Client: The target is the ribonuclease VapC from Halobacteria: MSDEYVFDTEAIIAYLYKEPGHEVVADLLDQVFSGETDGVLTETNASEVFYLVARFEGVDDAPTDASLREADRDIRALERQGLELEAADWRLAAEVKADGSISLADAYAVALAHERDATLVAGADDDFDELPIEVDLDRFRNHGV

The starting antibody Fv, with each chain numbered sequentially, is: VH: QVQLQESGPGLVKPSETLSLTCTVSGFSIDDDGWHWVRQAPGKGLEWLGVIEKNGKTNYNTPFTSRLTISVDTSKNQFSLKLSSVTAADTAVYYCARQFLYVIIHWGQGTLVTVSS VL: EIVLTQSPDFQSVTPKEKVTITCRASQSVDYALHWYQQKPDQSPKLLIKHATGQHSGIPSRFSGSGSGTDFTLTINSLEAEDAATYYCQQRYTQQPTFGQGTKLEIK

Predicted structure:
């Protein structure tokens, strides 16, 4: 059984803030939290989720002590429920980044999904259309919109 | 400090194209999505459309055939073109910044009058 | 299209009173409901995000509640500067919509 998911930053943010498409991500995370499937977030994507939450909950897009604690709490809660935080192969991520226009964080998510033969849960970003390596994609914002 | 500034002609003739530019400072235009919203005199807010950070646009359905939103990353600007205007298009036009699917920052607004 | 219906359309209010404004969605928008304040001749300003989250720098007298289809903005001790038009907005779909607005005036 190869039911394993790698979540990108946008998927986790959509889950946390109930953005469009969040129901798809929530359903997948429920499977992870129950132990039915495995779910992974790269440390790079976790860092990106962290600073987006800290800025969003901060003052004028700047983090505060309270918003940093909130971001940490959000990441820790996901971990406690069963989402794994893992480092991707930096060398493979670098090759993916060099070949295309995707962000460095997305390149790490692609590399990890490829390494694990997992499905990458990503937003509707066109940057995933022409990847240099094979990755199964679930574009969560294309469901039930 | 984030600032959004609308610019363009305040008077547009019927049947012509309304063209506005929003100049963004304090943030890169690539960071999130950018909206246009308008408000006819004495009326409520009407969402026109958004351009997301990946360049994808979503337009309010009645405007789909007339509206174009585009980005010029080199100038840190985004723009609105609304074709075939009538008096019904007279309004204050706001540009706005989205952060995580929430409109956080608004421009000051610019009145555009459609009149002969 | 998700229609947001606010109530009341207009209310004349006295300072220090508690004021409630409601927003009803034609279908569930979960927590993707935001509140804006627009003072006369000014741009809208974000008050409440995701139904209940007070935006930074907003006075604590403003609070939001609800989820799904029924939402409330509360001003617990109205101040004269709160005279404005208030809008709810859903961002649940790719077609955001605004409520029609609620105008508060000071008696």
């Amino acid at each position: 059984m190869s039911d394993e998911y790698v979540f990108d930053t946008e998927a986790i943010i959509a889950y946390l803030y109930k953005e469009p498409g969040h129901e798809v991500v929530a359903d997948l995370l429920d499977q992870v939290f129950s132990g039915e499937t495995d779910g992974v977030l790269t440390e790079t994507n976790a860092s990106e989720v962290f600073y987006l939450v800290a800025r969003f909950e901060g003052v004028d897009d700047a983090p505060t002590d309270a918003s940093l604690r909130e971001a940490d709490r959000d990441i820790r809660a996901l971990e406690r429920q069963g989402l794994e935080l893992e480092a991707a192969d930096w060398r493979l991520a670098a090759e993916v980044k060099a070949d295309g226009s995707i962000s460095l964080a997305d390149a790490y998510a692609v590399a990890l999904a490829h390494e694990r033969d997992a499905t990458l849960v990503a937003g509707a970003d066109d940057d995933f259309d022409e990847l240099p390596i094979e990755v199964d994609l679930d574009r969560f914002r294309n469901h039930g919109v | 400090q984030v600032q959004l500034q609308e610019s363009g002609p305040g008077l547009v003739k019927p049947s012509e194209t309304l063209s506005l530019t929003c100049t963004v400072s304090g943030f890169s235009i690539d960071d999130d999505g950018w909206h246009w919203v308008r408000q006819a005199p004495g009326k409520g807010l009407e969402w026109l459309g958004v351009i997301e950070k990946n360049g994808k646009t979503n337009y309010n359905t009645p405007f789909t055939s007339r509206l174009t939103i585009s980005v010029d990353t080199s100038k840190n600007q985004f723009s609105l073109k609304l074709s075939s205007v009538t008096a019904a298009d007279t309004a204050v036009y706001y540009c706005a910044r989205q952060f995580l699917y929430v409109i956080i920052h608004w421009g000051q607004g610019t009145l555009v009058t459609v009149s002969s | 299209e998700i229609v947001l219906t606010q109530s009341p359309d207009f209310q004349s209010v006295t300072p220090k009173e508690k004021v409630t404004i409601t927003c009803r969605a034609s279908q569930s928008v979960d927590y993707a409901l935001h509140w804006y304040q627009q003072k006369p001749d000014q741009s809208p300003k974000l008050l409440i995000k995701h139904a209940t989250g007070q935006h930074s720098g907003i006075p604590s007298r403003f609070s939001g509640s609800g989820s799904g289809t029924d939402f409330t903005l509360t001003i617990n001790s109205l101040e004269a500067e709160d005279a404005a038009t208030y809008y709810c907005q859903q961002r649940y779909t790719q077609q955001p919509t605004f409520g029609q607005g609620t105008k508060l005036e000071i008696k």

Consultant: All structures and binding effects discussed here are computed, and only experiments could confirm them.

Client: What happens with VH F99Y/VL S56I?

Consultant: VH Phe99 rests against the target's Leu52, Arg55, Phe56 and Asp61, while VL Ser56 touches target Val59 and hydrogen-bonds to the Gly58 backbone. Computed binding goes down sharply, so the starting design stays. No reliable pose emerges, and either substitution could be responsible.

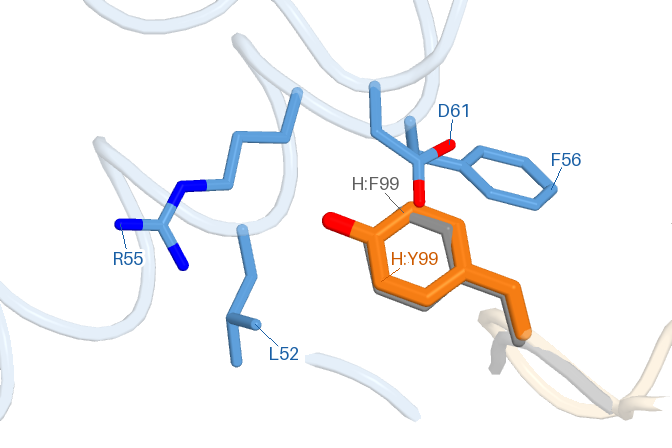
VH F99Y overlaid on the earlier pose, with the old side chain gray, the new one orange, and target Leu52, Arg55, Phe56 and Asp61 blue. In every panel, a dashed line is a polar contact in that particular model; the description keeps to bonds found in a majority of the models.

Client: What about VH L100F?

Consultant: VH Leu100 lies against the target's helical residues Ile13, Tyr17 and Phe56. Computed binding hardly moves, and leucine stays. Phenylalanine keeps those contacts and adds target Leu52 and Val53, so this hydrophobic patch seems to accept extra bulk without rewarding it.

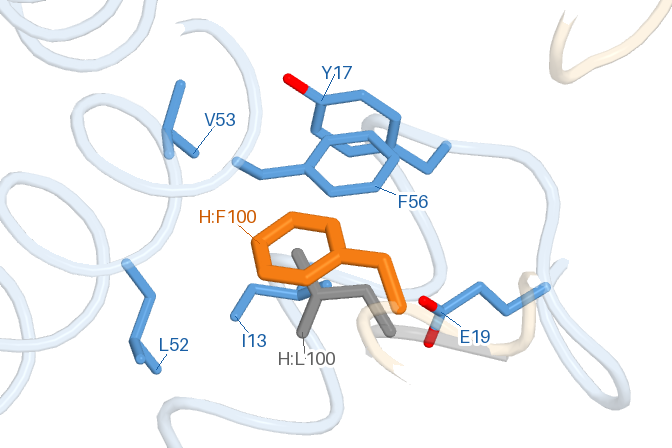
VH L100F among target Ile13, Tyr17, Leu52, Val53 and Phe56.

Client: And VH F27R/F99I?

Consultant: Both phenylalanines touch target Asp61, with VH Phe99 also covering Leu52, Arg55 and Phe56. The pair brings computed binding down and is dropped. VH Arg27 forms a salt bridge with Asp61 but sits near the target's likewise positive Arg55, and VH Ile99 no longer reaches Leu52 or Arg55. Repulsion, lost packing or both may explain it.

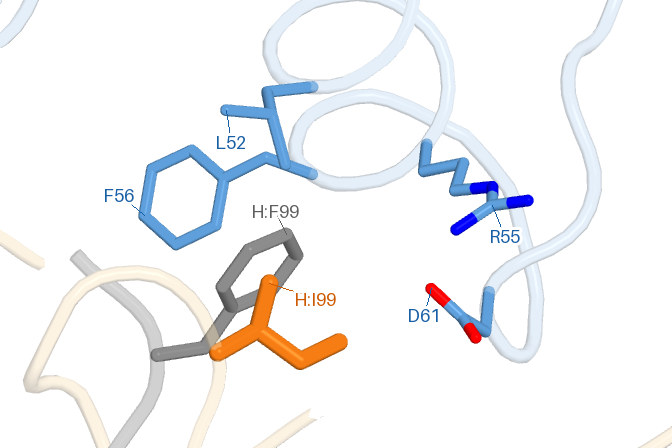
VH F99I beside target Leu52, Arg55, Phe56 and Asp61.

Client: How does VL A32Y fare?

Consultant: VL Ala32 has no consistent contact with the target. With tyrosine, computed binding goes far down. There is no dependable pose to inspect, but the ring may simply not fit where a methyl group does.

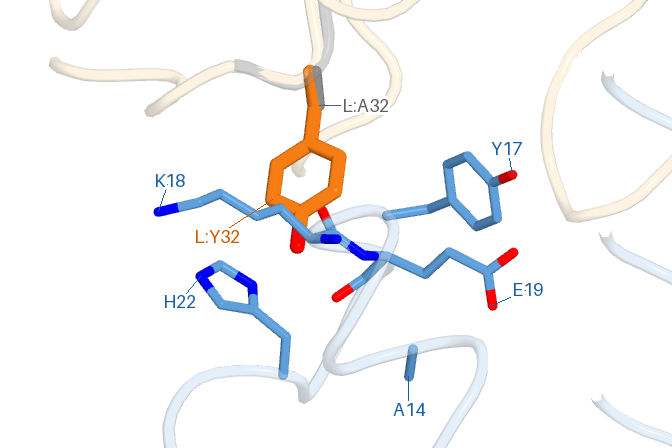
VL A32Y overlaid on the earlier pose, near target Tyr17, Lys18, Glu19 and His22.

Client: What does VL H50M/S56M do?

Consultant: VL His50 nestles against target Tyr17 and Phe56, and VL Ser56 meets the target loop at Gly58 and Val59. Computed binding goes down steeply. The variant cannot be placed with confidence; losing either the histidine ring or the serine's hydrogen bond might matter.

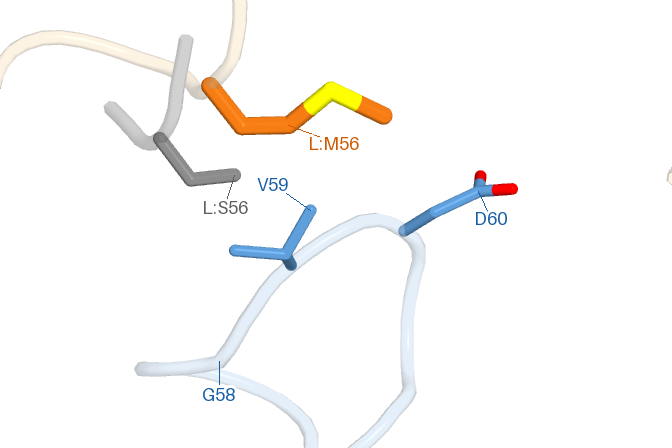
VL S56M by target Gly58, Val59 and Asp60.

Client: And VL D30L?

Consultant: VL Asp30 hydrogen-bonds to target His22. Computed binding stays about level, so aspartate is retained. Leucine leans on target His22 and Glu23, perhaps trading the hydrogen bond for packing of similar worth.

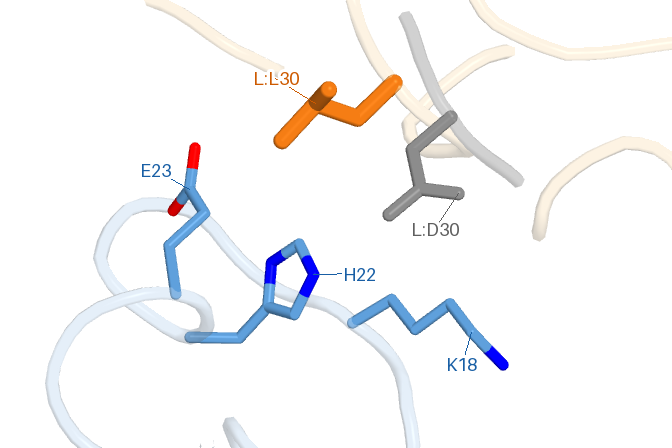
VL D30L near target Lys18, His22 and Glu23.

Client: What comes of VH V102S?

Consultant: VH Val102 presses against target Phe56. Serine sends computed binding down by a large margin. No trustworthy pose results, but a small polar side chain is probably a poor replacement for hydrophobic cover on that ring.

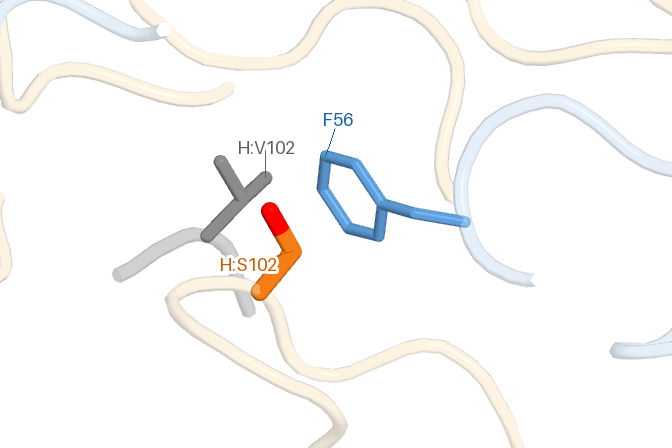
VH V102S next to target Phe56.

Client: How about VL Y92T?

Consultant: VL Tyr92 makes a hydrogen bond to target Glu23. Computed binding is essentially unchanged, and tyrosine stays. Threonine only grazes target Pro20, but VL Thr93 now meets that proline and VH Ile104 meets target Phe56, which may offset the lost bond.

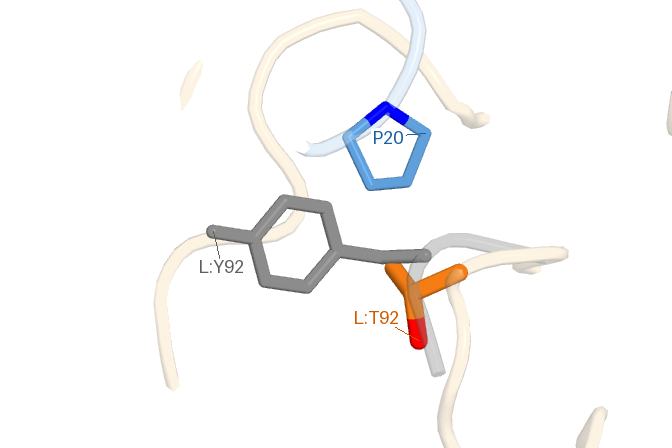
VL Y92T near target Pro20, with the old binder overlaid on the new pose.

Client: What happens with VL D30R?

Consultant: This again replaces the aspartate bonded to target His22. Computed binding goes down, so the variant is set aside. Arginine gains a salt bridge to target Glu23, and the contacts do not explain the decline. Leucine gives up the same hydrogen bond harmlessly, so arginine's charge or length may be the cause.

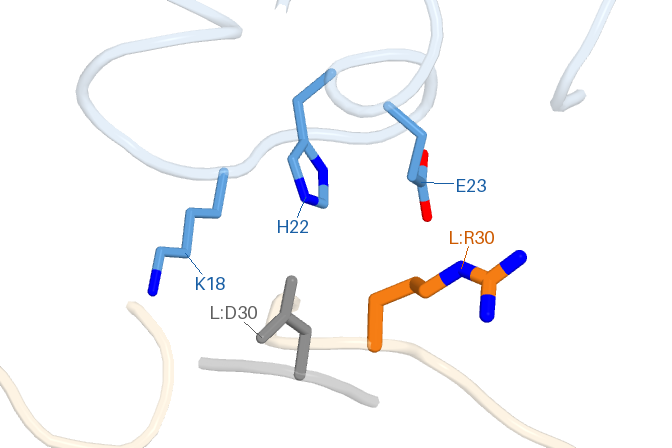
VL D30R near target Lys18, His22 and Glu23.

Client: And VH F27N?

Consultant: VH Phe27 lies against target Asp61. The substitution leaves computed binding much as it was and is not adopted. Asparagine makes no lasting contact, suggesting that the ring contributes little.

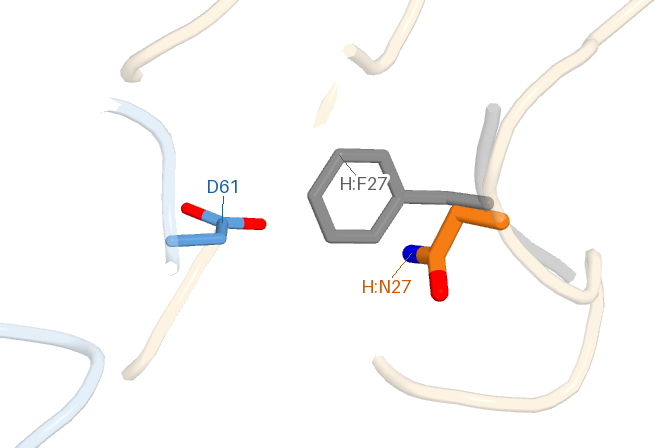
VH F27N beside target Asp61.

Client: What does VL H50W do?

Consultant: It replaces the histidine adjoining target Tyr17 and Phe56. Computed binding goes down heavily, with no reliable pose, and the start remains the best design so far. Together with the methionine-containing variant, this suggests a site suited to histidine's compact, polar ring.

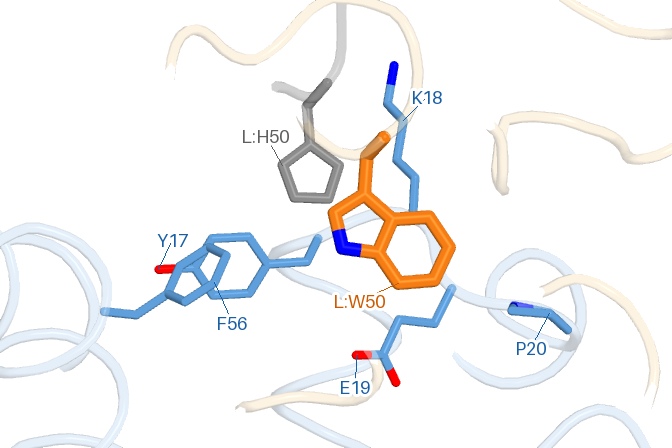
VL H50W among target Tyr17, Lys18, Glu19, Pro20 and Phe56.

Client: How does VH I104V/VL Q94K fare?

Consultant: VH Ile104 just brushes target Phe56, and VL Gln94 rests on target Val145. Computed binding goes up, making this the best design so far, and both substitutions carry forward. Valine still only brushes Phe56, and lysine finds no steady partner. The contacts do not account for the gain, and neither substitution can be credited alone.

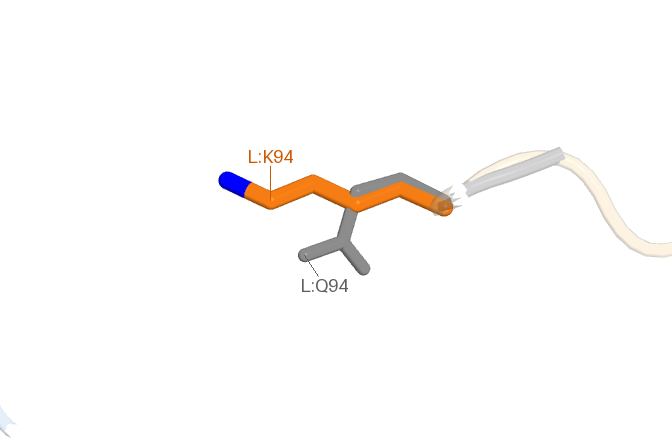
VL Q94K, with the old binder overlaid on the new pose and no target residue near enough to draw.

Client: What about VH Y101R on that background?

Consultant: There, VH Tyr101 makes only glancing contact with target Glu10, Glu19 and Arg141. Arginine takes computed binding up and is kept. It packs against Glu19 and forms a salt bridge with it, which probably outweighs the nearby positive charge of Arg141. VL His50 and VL Lys94 also gain hydrogen bonds to the target backbone, at Tyr17 and His143 respectively.

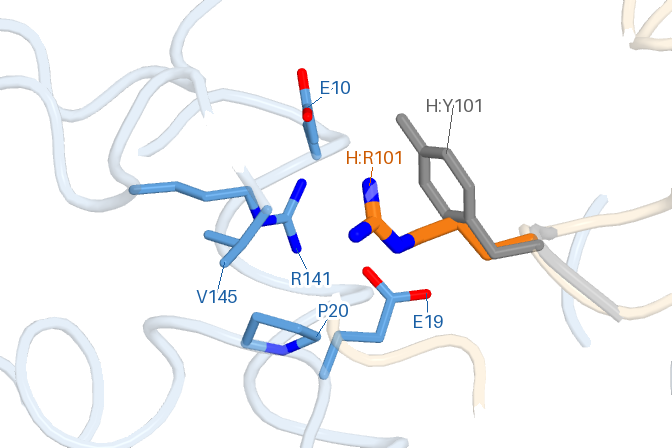
VH Y101R among target Glu10, Glu19, Pro20 and Arg141.

Client: And VH L100V?

Consultant: In the best design so far, VH Leu100 touches target Ile13, Leu52 and Phe56. Computed binding goes down, so leucine stays. Valine reaches only Phe56, and those two backbone hydrogen bonds disappear, although new contacts form elsewhere. Since phenylalanine is tolerated, this position probably needs enough length to span the patch.

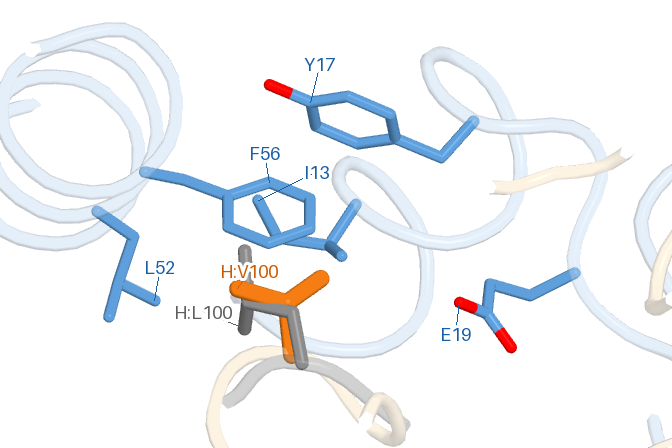
VH L100V among target Ile13, Tyr17, Leu52 and Phe56.

Client: Which design is best overall?

Consultant: The one with VH Y101R/I104V and VL Q94K, whose computed binding is far above the start's: VH: QVQLQESGPGLVKPSETLSLTCTVSGFSIDDDGWHWVRQAPGKGLEWLGVIEKNGKTNYNTPFTSRLTISVDTSKNQFSLKLSSVTAADTAVYYCARQFLRVIVHWGQGTLVTVSS VL: EIVLTQSPDFQSVTPKEKVTITCRASQSVDYALHWYQQKPDQSPKLLIKHATGQHSGIPSRFSGSGSGTDFTLTINSLEAEDAATYYCQQRYTKQPTFGQGTKLEIK

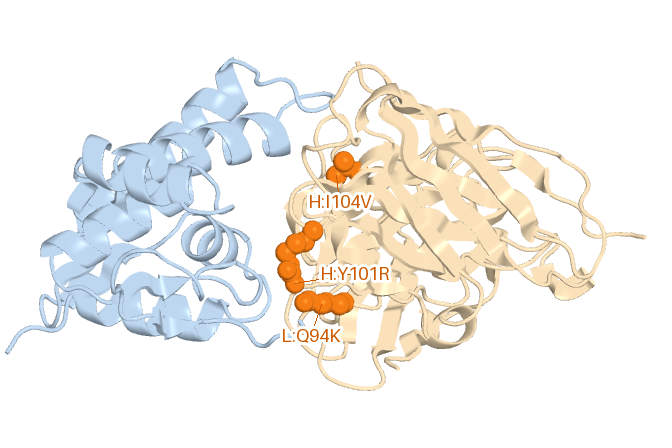
The whole final complex, with the target pale blue, the binder pale orange and the substituted side chains as orange spheres.

Client: So what does this target want from a binder?

Consultant: The predictions favor close packing around target Phe56: phenylalanine at VH 99, leucine or phenylalanine at VH 100, hydrophobic valine at VH 102 and histidine at VL 50. The case for VH 99 rests on its contacts and on paired substitutions only.

Around that core, they favor positive side chains facing the target's acidic residues: VH Arg101 with Glu19, VH Arg97 with Asp61, VL Lys49 with Glu57 and, in the final model, VL Lys94 with Asp125. Of these, only Arg101 is tested alone.

VH 27 and VL 92 appear more forgiving. The predictions argue against bulky rings at VL 32 or VL 50, a shorter side chain at VH 100, serine at VH 102, and arginine at VL 30, where computed binding goes down despite a new salt bridge.